User: The target is a DUF7344 domain-containing protein from Halogeometricum, possibly a single domain of it: MAKIRPRLDLDDVCSALRSERRRRTVRLLANRSGATTRAELARTLAEEDPEGATSEAVELSLYHVHLPKLVDLNAVRHDADAGTVAITETGRRIHQYLDEADRTGCE

The starting design is a 75-residue minibinder: SPDDEMERKTQFIERALTGSKRAQRQAEQVIRELREGLRELRASGDNSPRAREQARLSASLLRKAGAIKRRLRAQ

The two are predicted to dock like this:
């Protein structure tokens, strides 16, 4: 029964955030004061990509793979028509978890 | 629009598959990610309208990528 979900399942959060790209996405959105475009987010992620992915390749992966996973966690809102992405209150709590994991060495 | 986005994505994949070896590797990585993502989405049991639309769009792009590869092999 998917009627009630009283809190985030930590295992689901950890699993979804094993992707470095998804972790970087949450951090980037948490550091912004408002929504950003999917294209801008992809450009910023591509600038830091160790394998040199183009922003177009990153945007495809965001649209079809990474943003859906973050939406499923309720970490972000993605308006596909407007092409905008924003962090949610839940996403800001997940970001705080990432900061704590960095400090404590969470695996 | 959704149709314009699909055409843009399809054109990007075709340009990459006909480009440098690096561009080809990037396109193949995206295609692998799309396949894996679609497989995971279908296994999740999520039948919401959003999940169905995401699956439709991913499957459509994968079909177009396959058609491009077949055309390039025939040349």
């Amino acid at each position: 029964m998917a009627k009630i979900r009283p809190r985030l399942d930590l295992d689901d959060v950890c699993s979804a955030l094993r992707s470095e790209r998804r972790r970087r996405t949450v951090r980037l959105l948490a550091n912004r004061s408002g929504a950003t475009t999917r294209a801008e987010l992809a450009r910023t992620l591509a600038e830091e990509d160790p394998e040199g992915a183009t922003s177009e390749a990153v945007e495809l992966s965001l649209y079809h793979v990474h943003l859906p996973k973050l939406v499923d966690l309720n970490a972000v809102r993605h308006d596909a028509d407007a092409g905008t992405v924003a962090i949610t209150e839940t996403g800001r709590r997940i970001h705080q978890y990432l900061d704590e994991a960095d400090r404590t060495g969470c695996e | 629009s959704p149709d314009d986005e699909m055409e843009r994505k399809t054109q990007f994949i075709e340009r990459a598959l006909t480009g440098s070896k690096r561009a080809q590797r990037q396109a193949e990585q995206v295609i692998r990610e799309l396949r894996e993502g679609l497989r995971e989405l279908r296994a999740s049991g999520d039948n919401s309208p959003r999940a169905r639309e995401q699956a439709r769009l991913s499957a459509s792009l994968l079909r177009k990528a396959g058609a491009i590869k077949r055309r390039l092999r025939a040349q």

How does it sit?

Reply: Its three helices meet a mostly helical patch. Binder Lys9, Phe12 and Val30 pack on target Leu60, while binder Lys9, Leu34 and Ser58 contact target His64. Salt bridges link binder Arg15 to target Glu56 and binder Glu40 to target Lys69. Every structure and outcome here is computed, and none is measured. Each substitution is made in the working design, the best so far.

User: Does Gln29Arg strengthen or weaken the predicted complex?

Reply: It strengthens it greatly and is carried forward. Gln29, in the second helix, has no steady target contact. Arginine forms salt bridges with target Asp49 and Glu51, which probably outweigh its closeness to the positive target Arg21. Binder Glu33 also gains a hydrogen bond to target His66.

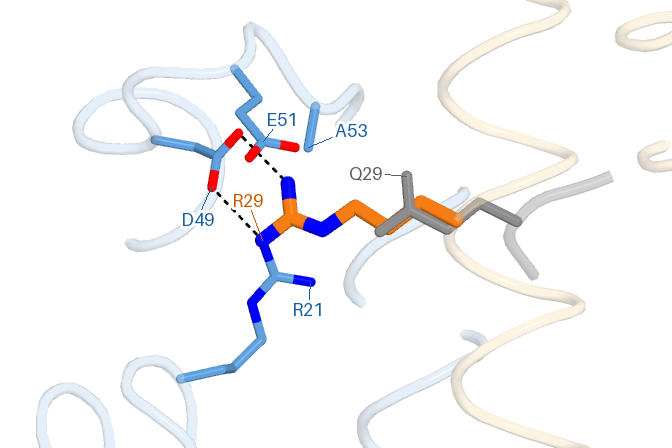
Gln29Arg near target Arg21, Asp49, Glu51 and Ala53, with the old side chain gray, the new one orange and target residues blue. In every panel, a dashed line is a polar contact in that particular model; some don't hold up in repeat predictions, and the text doesn't count them.

User: Is Ser58Thr expected to enhance or reduce affinity?

Reply: It is expected to enhance it, and joins the working design. By now Ser58, in the third helix, only grazes target His64, whereas threonine hydrogen-bonds to it. The added methyl may hold the hydroxyl in position.

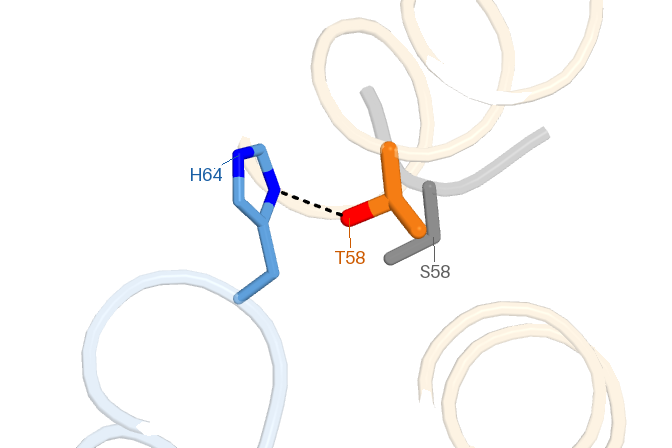
Ser58Thr beside target His64.

User: Could Lys9Gln cost the binder some of its grip?

Reply: No, the predicted grip tightens, so Gln9 is kept. Both residues pack on target Leu60 and hydrogen-bond to His64 from the first helix. Removing the positive charge may help binder Glu5 settle in: it now pairs with target Arg38 and packs on Tyr63, though close to the negative Glu59. Binder Arg29 loses its bridge to target Asp49 but also moves clear of Arg21.

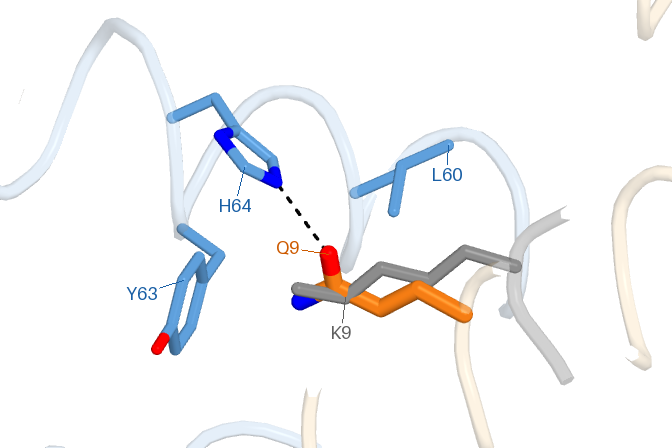
Lys9Gln with target Leu60, Tyr63 and His64.

User: True or false: relative to the working design, Glu40Ser would favor binding.

Reply: False; predicted binding is essentially unaffected, and Glu40 stays. This second-helix glutamate forms a salt bridge with target Lys69, which serine hardly reaches. The bridge seems to contribute little.

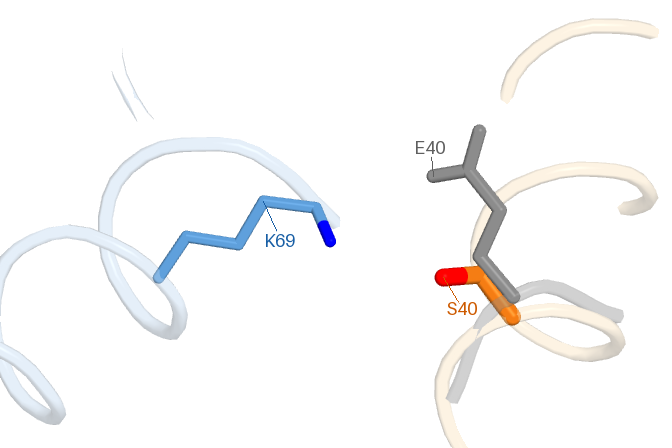
Glu40Ser beside target Lys69.

User: Is the Gln9Tyr variant a weaker or stronger partner?

Reply: Much weaker, by prediction. Tyrosine packs on target Leu60, Tyr63 and His64 but lacks glutamine's hydrogen bond to His64. Binder Thr58 also loses its hydrogen bond and packing there, suggesting that the ring disturbs the arrangement around the histidine.

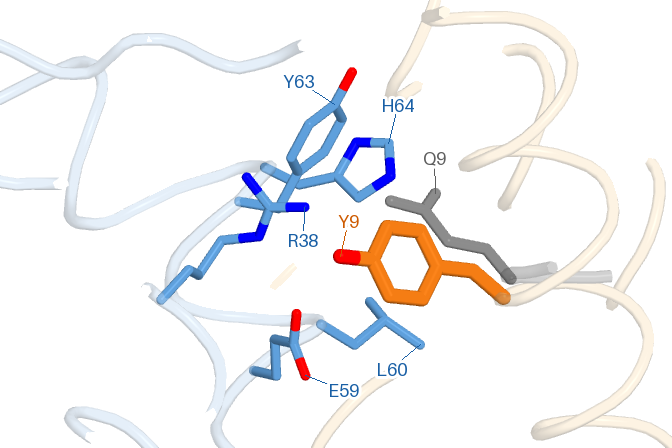
Gln9Tyr among target Arg38, Glu59, Leu60, Tyr63 and His64.

User: Does Gln26Met strengthen or weaken the modelled complex?

Reply: It does neither, so Gln26 remains. From the second helix, glutamine hydrogen-bonds to the backbone of target Glu51 and Gly52 and packs on Ala53. Methionine packs on target Thr54 and Ala57 instead, apparently an even trade.

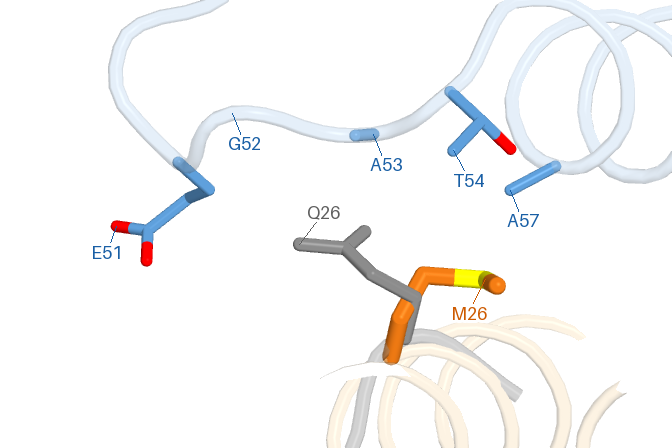
Gln26Met with target Glu51, Gly52, Ala53, Thr54 and Ala57.

User: Would Ile13Val be affinity-enhancing or affinity-reducing?

Reply: It is expected to be neither. Ile13, in the first helix, packs on target Leu60, and the shorter valine only brushes it. Neighboring binder residues may cover that leucine well enough. Ile13 stays.

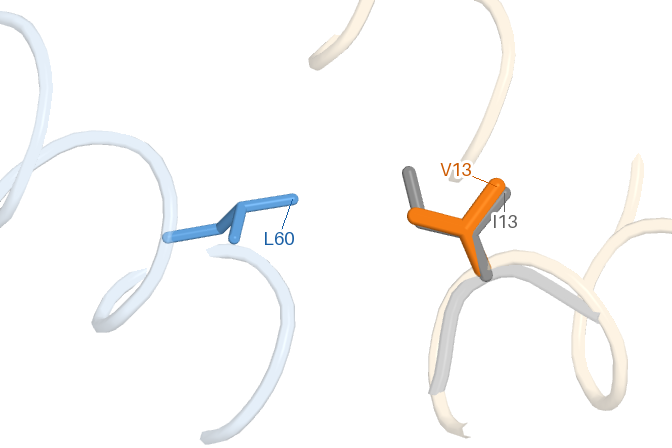
Ile13Val beside target Leu60.

User: Could Leu61Gly loosen the binder's hold?

Reply: Yes, the predicted hold loosens sharply. Leu61, in the third helix, packs on target His64. With glycine, no reliable bound arrangement emerges, so its contacts cannot be read. Losing the side chain could leave a cavity, destabilize the helix, or both.

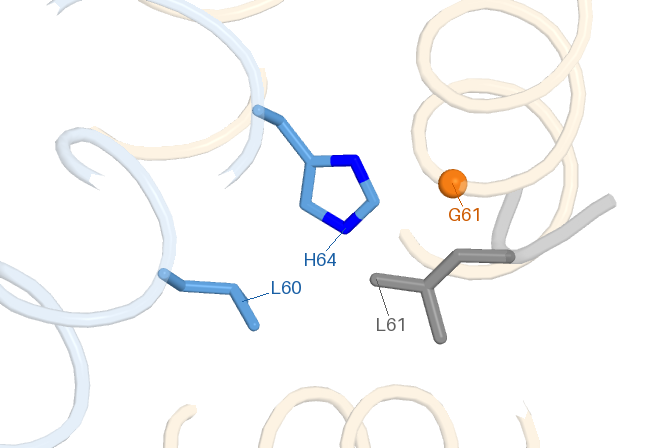
Leu61Gly near target Leu60 and His64.

User: True or false: Ser1Gly would favor binding over the working design.

Reply: False; computed binding is about the same, and Ser1 stays. Either residue, at the binder's tip, makes only glancing contact with target Asp81.

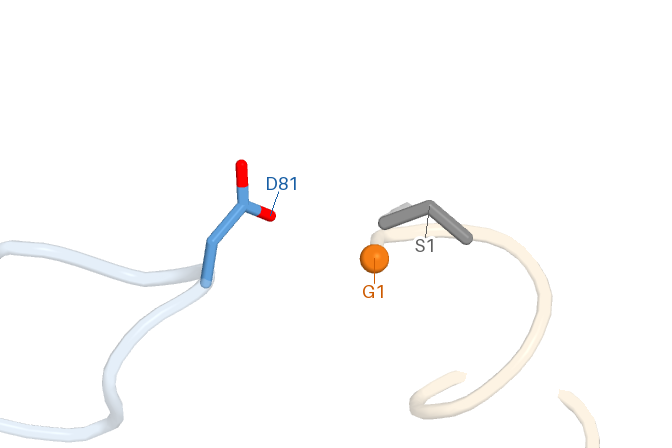
Ser1Gly near target Asp81.

User: Does Leu61Val make a weaker or stronger partner?

Reply: Neither, in the predictions, and Leu61 is retained. Valine still packs on target His64, and binder Met6 gains packing on target Tyr63 and His64. Unlike glycine, a smaller hydrophobic side chain seems sufficient.

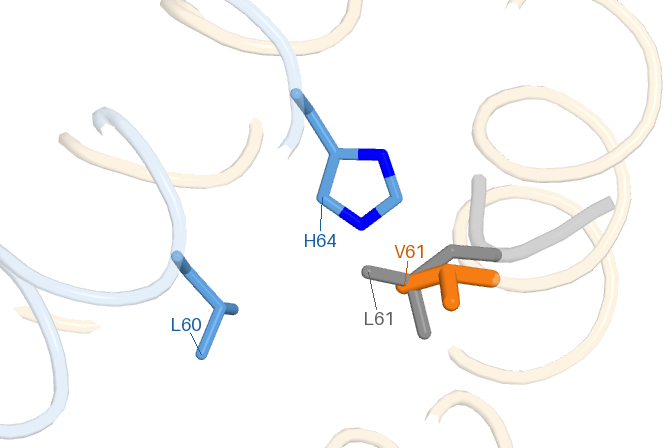
Leu61Val near target Leu60 and His64.

User: Does Gln9Trp strengthen or weaken the complex?

Reply: It is predicted to weaken it. Tryptophan spreads across target Glu59, Leu60, Tyr63 and His64 without glutamine's hydrogen bond, and binder Thr58 stops packing on His64. As with tyrosine, a bulky ring seems to unsettle the site, though size alone doesn't explain why tyrosine fares worse.

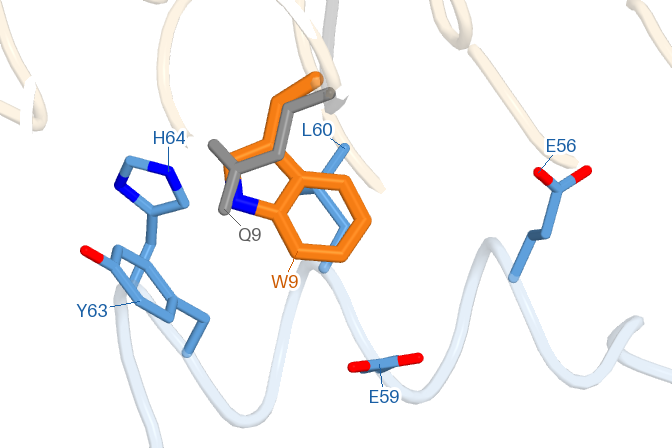
Gln9Trp among target Glu56, Glu59, Leu60, Tyr63 and His64.

User: Is Glu40Gly expected to raise or lower affinity?

Reply: It is expected to do neither. The salt bridge to target Lys69 disappears, and glycine makes no lasting contact. Together with the serine result, this suggests the bridge is dispensable, perhaps because water competes for both charges. The working design keeps Glu40.

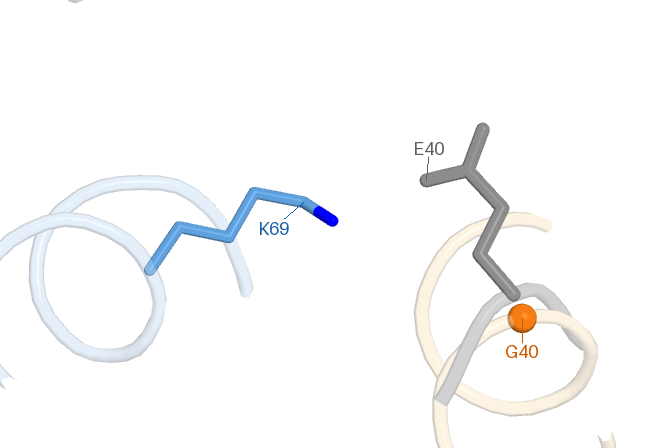
Glu40Gly beside target Lys69.

User: Could Gln9Arg cost the binder some grip?

Reply: Yes, the modelled grip loosens. Arginine keeps the packing on target Leu60 and the hydrogen bond to His64, and adds packing on Tyr63. But it brings positive charge near target Arg38, and binder Glu5 loses its bridge to that residue. Lysine also trails glutamine, so positive charge probably suits this spot poorly.

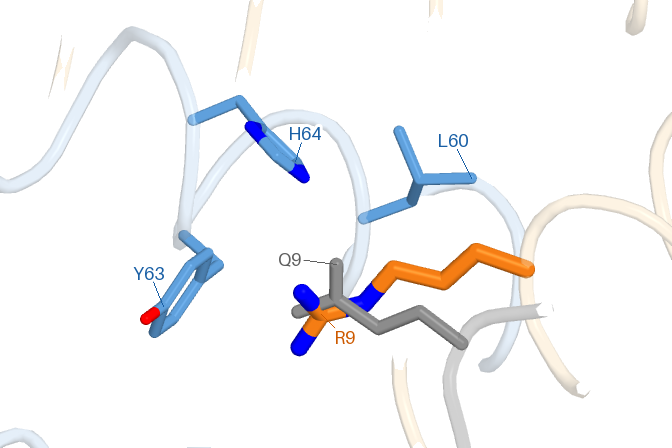
Gln9Arg with target Leu60, Tyr63 and His64.

User: True or false: Gln9Leu would favor binding relative to the working design.

Reply: False; predicted binding barely changes, and Gln9 stays. Leucine packs on target Leu60 and His64 without glutamine's hydrogen bond, while the backbone of binder Glu5 picks one up to His64. Moderate size and neutrality seem to matter more at position 9 than that bond.

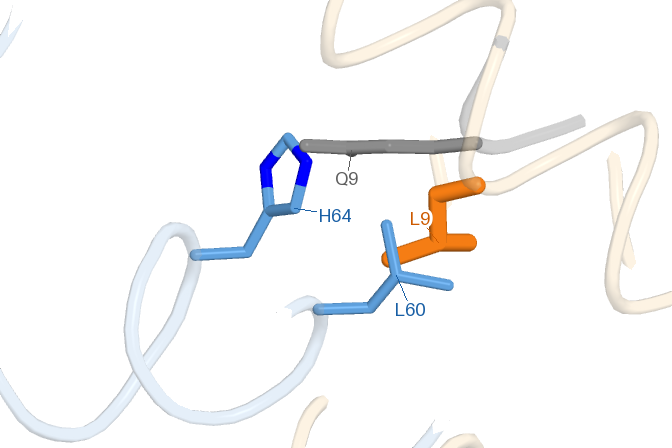
Gln9Leu with target Leu60 and His64, the old binder laid onto the new pose.

User: Is the Pro2Ala variant a weaker or stronger partner?

Reply: Apparently neither, as modelled. At the start of the first helix, proline and alanine both just skim target Asp81, leaving little to gain or lose. Pro2 remains.

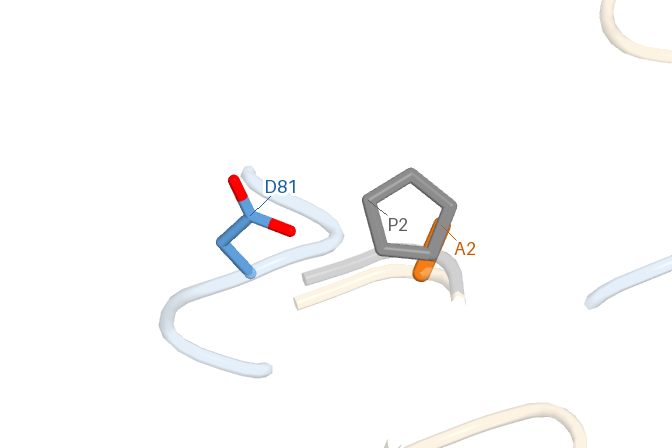
Pro2Ala near target Asp81.

User: Does Leu57Gln strengthen or weaken the predicted complex?

Reply: It does neither, so Leu57 stays. Both residues pack on target Tyr63 from the third helix, and glutamine adds a hydrogen bond to it. That gain may be offset by the cost of shedding water from the amide, or by binder Gln26 losing its bond to the backbone of target Gly52.

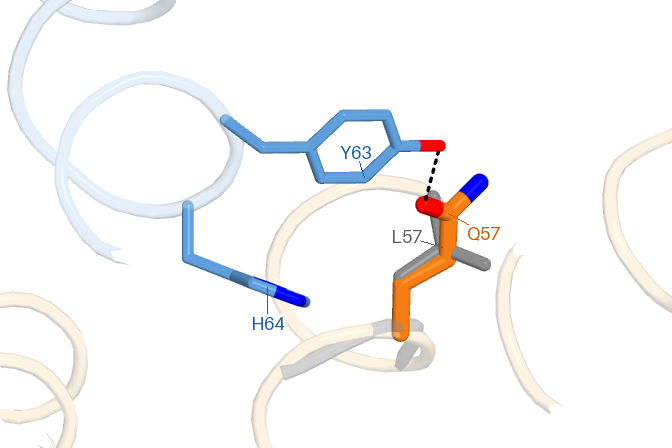
Leu57Gln near target Tyr63 and His64.

User: Which design comes out best?

Reply: The one carrying Gln29Arg, Ser58Thr and Lys9Gln, which has a confidently modelled interface and is predicted to bind far better than the start: SPDDEMERQTQFIERALTGSKRAQRQAERVIRELREGLRELRASGDNSPRAREQARLTASLLRKAGAIKRRLRAQ

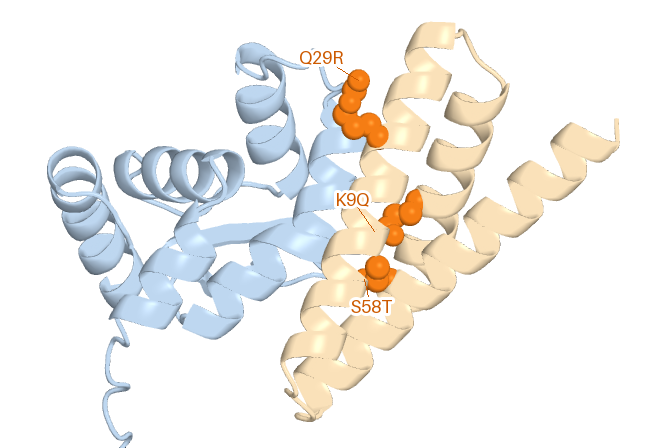
The whole final complex, with the target pale blue, the binder pale orange and side chains that differ from the start as orange spheres.

User: What does this target want from a binder?

Reply: The predictions favor close packing around target Leu60 and His64. Binder Phe12 and Val30 cover the leucine and Leu34 meets the histidine, though none of these is varied here. Position 9 touches both and does best with a medium-sized, neutral side chain, glutamine or leucine. Beside the histidine, position 58 favors threonine over serine, and position 61 a hydrophobic residue such as leucine or valine. Arginine is favored at position 29, facing the target's acidic Glu51 loop.

Binder positions 1, 2, 13, 26, 40 and 57 tolerate the substitutions tried, without predicted gain. The things to avoid are aromatic rings or positive charge at position 9, and glycine at position 61.